Scientist: The target is a bacterial DUF1893 domain-containing protein: MDHLQEAVRKLSETDATFVAVNNDRIIESHERGIAPILTLLLTEPEALRGASVADKVIGKAAALLLIYAGVDHLHAKTISEHAVSVLSEHPVSYSFGQKVPFIVNRKGDGICPMEKQVLNITDPKKAFEILRVGMEL

The starting binder is a nanobody, numbered sequentially along its chain rather than by an antibody scheme: QVQLQESGGGLVQAGGSLRLSCAASGSISSIVAMGWYRQAPGKQRELVAVILRGWTEYADSVKGRFTISRDNAKNTVYLQMDSLRPEDTAVYYCNAWSSPDDPKQYWGQGTQVTVSS

The predicted pose of the binder on its target:
Amino acid sequence: MDHLQEAVRKLSETDATFVAVNNDRIIESHERGIAPILTLLLTEPEALRGASVADKVIGKAAALLLIYAGVDHLHAKTISEHAVSVLSEHPVSYSFGQKVPFIVNRKGDGICPMEKQVLNITDPKKAFEILRVGMEL
Amino acid sequence: QVQLQESGGGLVQAGGSLRLSCAASGSISSIVAMGWYRQAPGKQRELVAVILRGWTEYADSVKGRFTISRDNAKNTVYLQMDSLRPEDTAVYYCNAWSSPDDPKQYWGQGTQVTVSS
């Protein structure tokens, strides 16, 4: 089973929201949003380089962070049009179960704040710098 | 279970206008956003417009010509299409989706819009 198939399988079989597989290491998280990705970038910046990632929801913010982290393959159960737009301009391979116009906030009454925050950003490094500051909220 | 019913399609001359309607019924309390996609023959389905409360987004090709609006009391979304062009010819599909974490998407049957030159 290749690394992406392993990540997708783990995501479907557990309550994890995020699974990364790299060189026989498996990283799982149950945290919501971009937190799993930001935490790894801040504490283990090379952990996602070359990894295969499965995530329940990938918006543009998560997509930019995964590109910045150097992920090779990803699968999203749900992906936003904004995320697809940035992923298509980079060498990462991606797939998804379904695509939505944008990611909705947790309450269901507006656009996800992270999605909104990066709508006009195309540079993954700039996205990382902006989003790490917002993590403290 | 959500059902979406489109109406208002038809044949119109270039430069003309049409108004599409999409009424949602069933378990509609879970619906967070509604929108319109279109698909021309031999092309991929593309997003046209979407609305969630006051947030709207439009495809660049229709911005300034199309307006999406929603009547919450009737659970109906509208697409006002002005200054129609032959390249707007397509089947227009109403779309709705629920909940932020694992959304379910619902689709209407589609309504044909044909713009003649």

Where do they meet?

Colleague: Mainly along the target's V100, P101, F102 and V104, and the loop continuing through D109 and I111. The binder covers this largely nonpolar stretch with CDR2, CDR3 and a little of CDR1 and the framework. Every structure and outcome here comes from a structure prediction model, with no binding measured.

Scientist: The first trial pairs W97F and P103S in CDR3. What happens?

Colleague: A large predicted loss, with no reliable pose. In the starting binder, W97 covers the target's V100, P101, F102 and V104, while P103 rests on target T78 and makes a backbone hydrogen bond to target Q98. Shrinking one ring and removing the other may loosen CDR3.

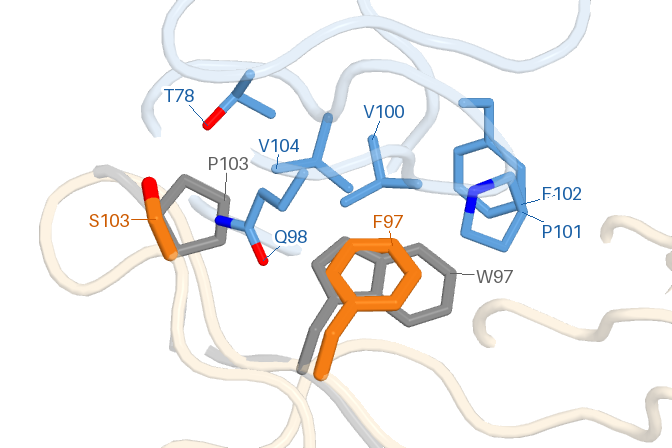
W97F and P103S near target T78, Q98 and V100 to F102, with old side chains gray, new ones orange and target residues blue. The close-ups each come from a single predicted structure, whose polar contacts are dashed; the text follows the consensus of the predictions, so the two can differ.

Scientist: What about V32L in CDR1 with R53N in CDR2?

Colleague: Predicted affinity increases, making this the incumbent. Binder N53 hydrogen-bonds to the backbone of target D109, where arginine only packed, so a short amide may suit that loop. Binder L32 keeps target G108 but loses V104, and binder P100 leaves target N105 and R106. Neither substitution can be credited alone.

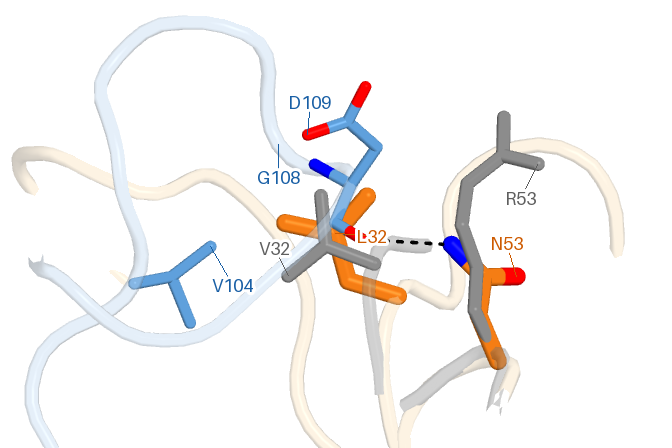
V32L and R53N beside target V104, G108 and D109.

Scientist: Next, T56I in CDR2 with P103S?

Colleague: A predicted gain, and both are carried forward. Binder position 56 has no steady contact before or after, and S103 only grazes target T78 and Q98, giving up proline's packing and backbone hydrogen bond. Elsewhere, binder Y37 meets target P101, W97 hydrogen-bonds to the backbone of target F102, and S99 reaches target V104. The binder's L32, E57 and P100 each shed a packing contact, so any benefit may come from the interface resettling.

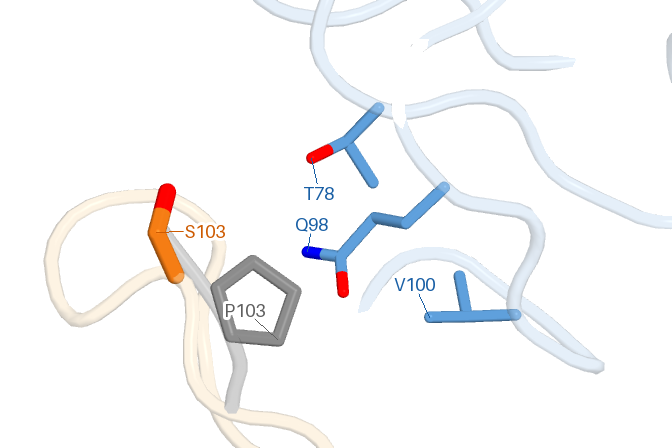
P103S near target T78, Q98 and V100.

Scientist: How does L52F in CDR2 fare with D101G in CDR3?

Colleague: Predicted affinity falls sharply, and the complex cannot be placed with confidence. In the incumbent, L52 fits against target F102, V104, D109 and G110, and D101 forms a salt bridge with target R106. Phenylalanine may crowd that niche, while glycine cannot keep the charge pair.

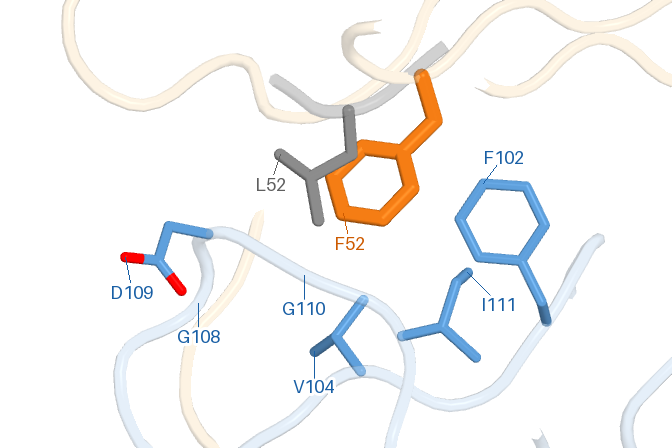
L52F among target F102, V104 and G108 to I111.

Scientist: And V50Y with L52I, both in CDR2?

Colleague: The predicted loss is large, leaving no trustworthy pose. Binder V50 lies against target P101 and F102, where tyrosine may be too bulky. Isoleucine matches leucine in size but branches nearer the backbone, which could spoil the neighbouring fit.

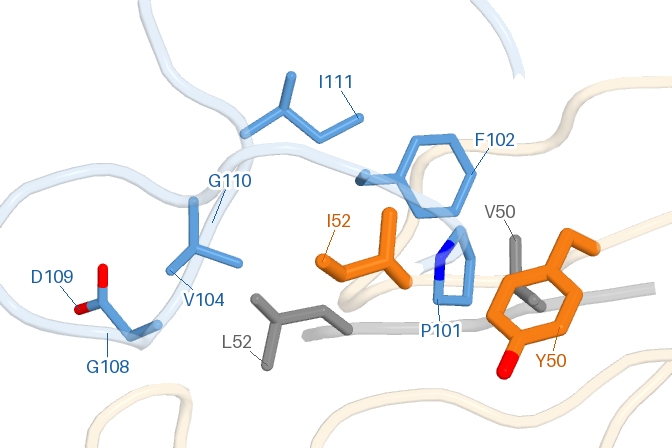
V50Y and L52I by target P101, F102, V104 and G108 to I111.

Scientist: Suppose the pair is V50M and D101N.

Colleague: Again predicted affinity drops steeply, and the docking is uncertain. Methionine is nonpolar but longer than the valine facing target P101 and F102. Asparagine keeps roughly aspartate's shape without the charge that pairs with target R106. Either could be responsible.

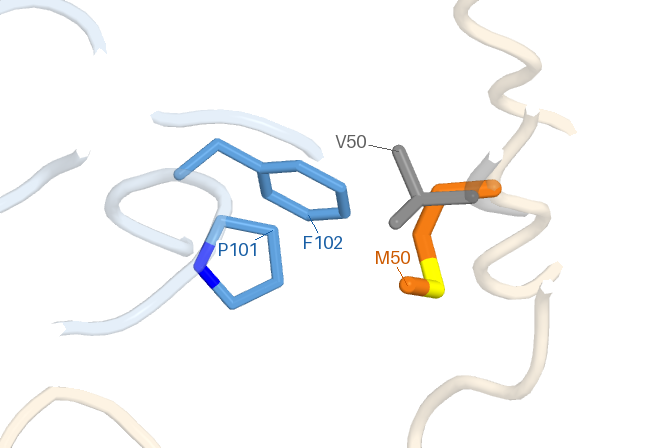
V50M facing target P101 and F102.

Scientist: What do E57H in CDR2 and P100N in CDR3 do?

Colleague: They bring a large predicted loss and no convincing pose. Binder E57 hydrogen-bonds to target H82, and histidine may not reproduce that geometry. Binder P100 nestles against target V57 and I103, nonpolar neighbours that probably offer asparagine little.

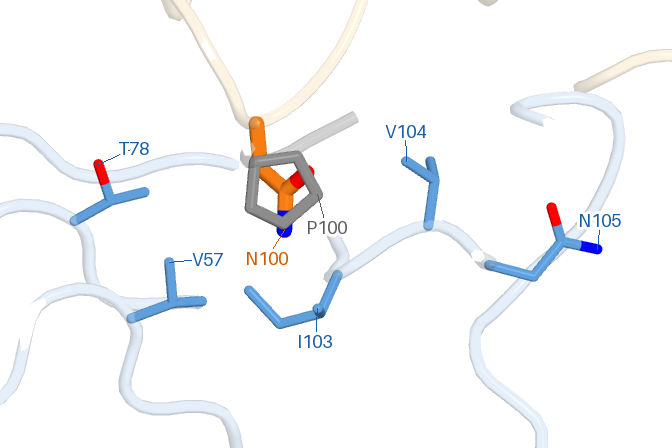
P100N near target V57, T78 and I103 to N105.

Scientist: Then N53T with S99Y, in CDR2 and CDR3?

Colleague: Predicted affinity decreases greatly, with the binder's placement unresolved. Threonine may be too short to keep N53's hydrogen bond to the backbone of target D109. Binder S99 sits against target V104, where a tyrosine ring might not fit.

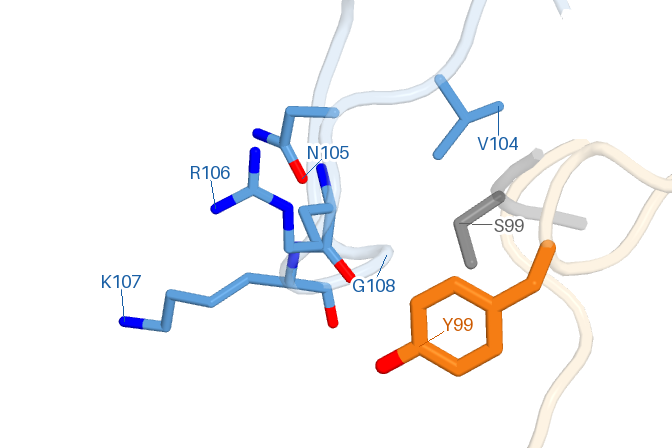
S99Y laid onto the earlier design's pose, beside target V104 to G108.

Scientist: How about E57S with Q105D in CDR3?

Colleague: A heavy predicted loss, without a dependable structure. Binder E57 reaches target H82, and binder Q105 hydrogen-bonds to target Q98 and the backbone of K99. Both replacements are shorter, and aspartate cannot donate a hydrogen bond as glutamine does, so these links plausibly fail.

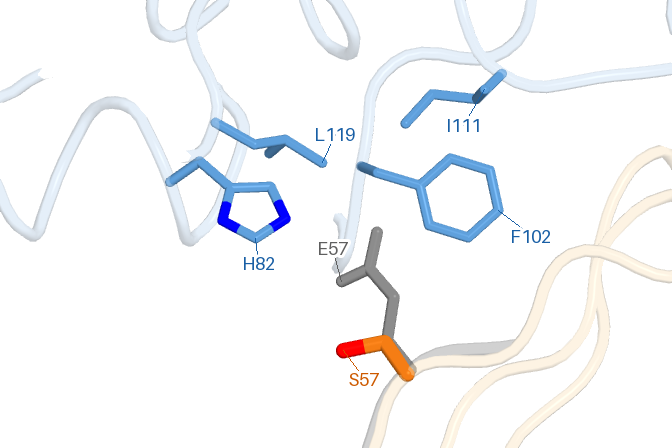
E57S laid onto the earlier design's pose, near target H82, F102, I111 and L119.

Scientist: What follows from L52S with S98V in CDR3?

Colleague: Predicted affinity is far lower, and no clear pose emerges. Serine would remove most of L52's packing around target F102 and V104, while binder S98 merely brushes V104. Larger, differently branched and smaller residues at 52 have now all accompanied losses. That suggests a fit specific to leucine, though each came with another substitution.

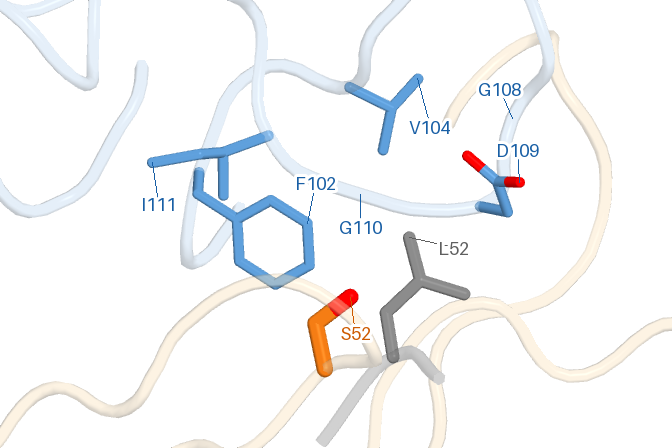
L52S among target F102, V104 and G108 to I111.

Scientist: And I31Y in CDR1 with P100H?

Colleague: Predicted affinity is essentially unchanged, so the incumbent stays. Binder Y31 packs against target G108 and D109, where isoleucine hardly reached G108. Binder H100 trades packing on target V57 and I103 for a hydrogen bond to the backbone of target K107, so proline is not indispensable there. The binder gains contacts with target Q98 and V100, but its L52 loses target V104 and its W97 loses the backbone hydrogen bond. These shifts may cancel.

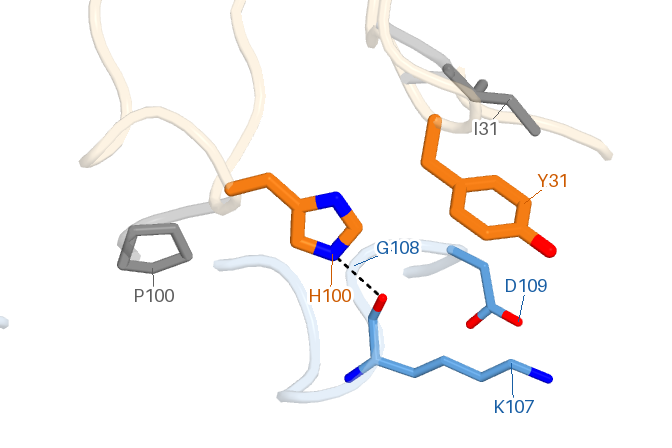
I31Y and P100H by target K107, G108 and D109, with the old binder laid onto the new pose.

Scientist: Take N53E and W55L, both in CDR2.

Colleague: That gives a large predicted loss, and the pose is in doubt. Binder W55 spans target F102, I111, K116 and L119, more surface than leucine is likely to cover. Glutamate at 53 also replaces the amide bonded to target D109 and puts a negative charge near that acidic residue.

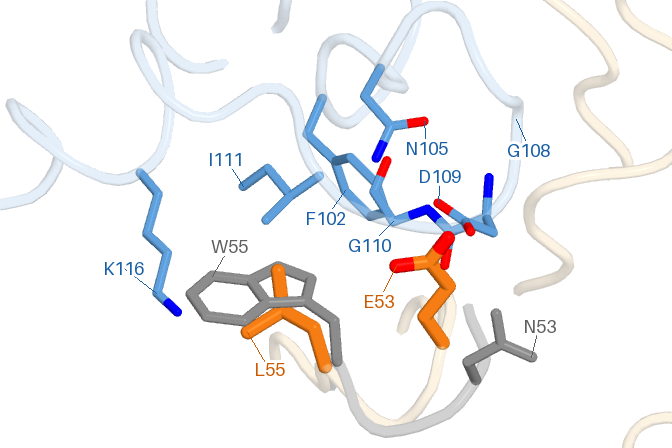
N53E and W55L laid onto the earlier design's pose, near target F102, N105, G108 to I111 and K116.

Scientist: What about A33G in CDR1 with D101Y?

Colleague: Predicted affinity decreases sharply. Binder Y101 packs against target R32, K56 and V57 and hydrogen-bonds to the backbone of target G33, but the salt bridge to R106 is gone. Binder position 33 loses its faint touch on target F102 and V104, and binder S99 leaves V104 too. All three replacements of D101 remove its charge and accompany large losses, hinting that the charge matters more than added packing.

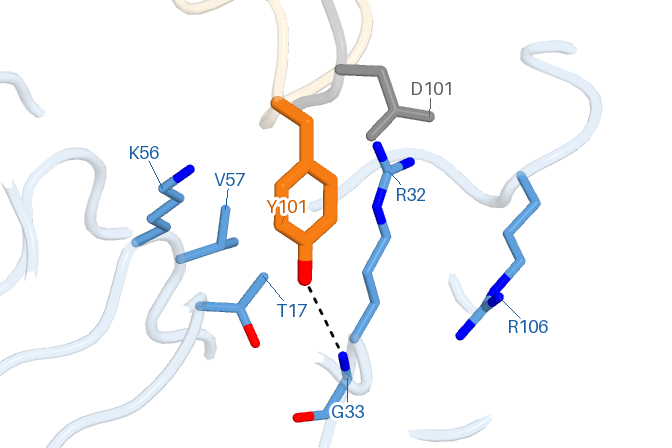
D101Y among target T17, R32, G33, K56, V57 and R106.

Scientist: Now G54D in CDR2 with W97F?

Colleague: This is a predicted gain, and it becomes the incumbent. Binder F97 still covers target V100, P101, F102 and V104, though tryptophan's hydrogen bond to the F102 backbone is gone. Binder position 54 has no steady contact either way, so the contacts don't explain the gain. F97 and S103 also appeared together in the first trial's loss, which suggests their effect depends on the surrounding sequence.

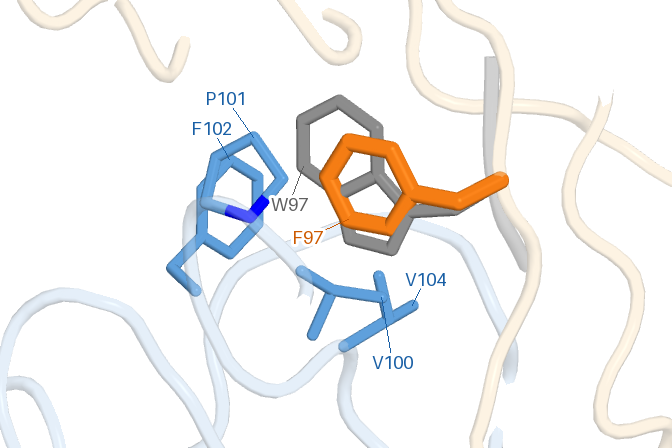
W97F against target V100, P101, F102 and V104.

Scientist: What happens with W55D and F97I?

Colleague: A steep predicted loss, with no credible pose. Both aromatic rings flanking target F102 disappear. Aspartate is a poor match for the nonpolar surface of target I111 and L119, and isoleucine probably cannot spread from target V100 to V104 as a ring does.

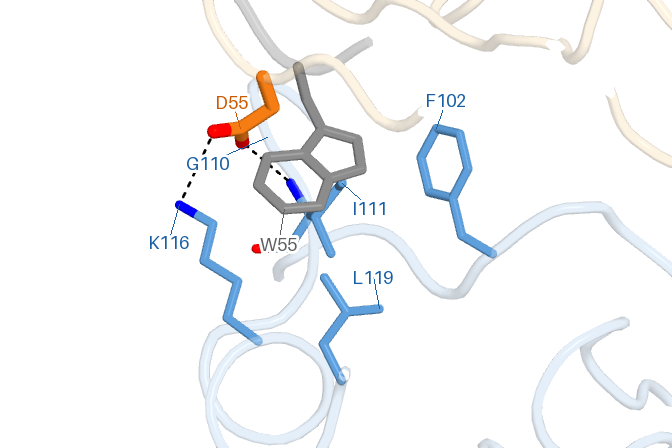
W55D near target F102, G110, I111, K116 and L119.

Scientist: And F97Y with S103P?

Colleague: Predicted affinity decreases, and the incumbent stands. Binder Y97 keeps target V100, P101 and V104 but loses F102, perhaps because the hydroxyl shifts the ring. Binder P103 regains its contacts with target T78 and Q98, binder D102 pairs with target K77, and Q105 meets target V100. However, binder Y37 loses its hydrogen bond to target E81, S99 leaves target V104, and P100 leaves target V57. Contacts at the edge may not repay those lost nearer the centre.

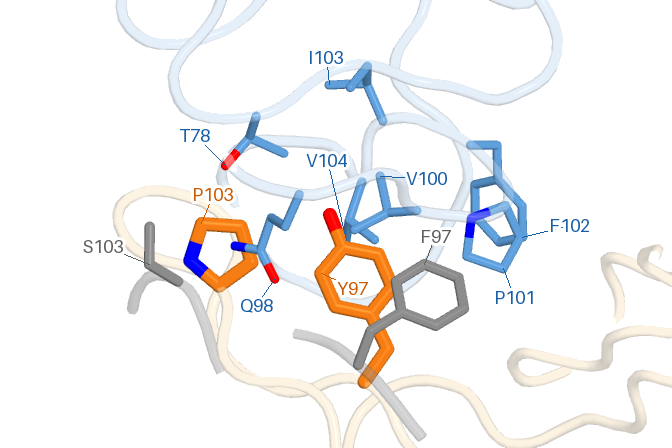
F97Y and S103P near target T78, Q98 and V100 to V104.

Scientist: Which design is best overall?

Colleague: The one carrying V32L, R53N, G54D, T56I, W97F and P103S, with a large predicted gain over the start and a confidently modelled interface: QVQLQESGGGLVQAGGSLRLSCAASGSISSILAMGWYRQAPGKQRELVAVILNDWIEYADSVKGRFTISRDNAKNTVYLQMDSLRPEDTAVYYCNAFSSPDDSKQYWGQGTQVTVSS

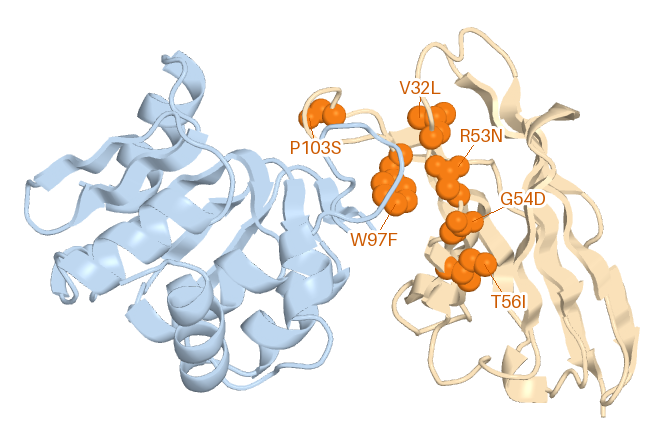
The final complex, with the target pale blue, the binder pale orange and side chains that differ from the start as orange spheres.

Scientist: So what does this target want from a binder?

Colleague: The predictions favor a close nonpolar fit around target P101, F102 and V104. On the binder, that means compact V50, leucine at 52, broad W55 and an aromatic ring at 97, phenylalanine in the best design, supported by framework Y37 and L47.

Around that core, they favor binder N53 for the backbone of target D109, E57 for target H82, Q105 for target Q98 and K99, and Y37 for target E81. Acidic D101 pairs with target R106 and, in the final design, R32 as well.

They disfavor bulk at binder positions 50 and 99, reshaping 52, removing the rings at 55 and 97, shortening the polar links and neutralizing 101. Because substitutions always came in pairs, each of these preferences remains an inference.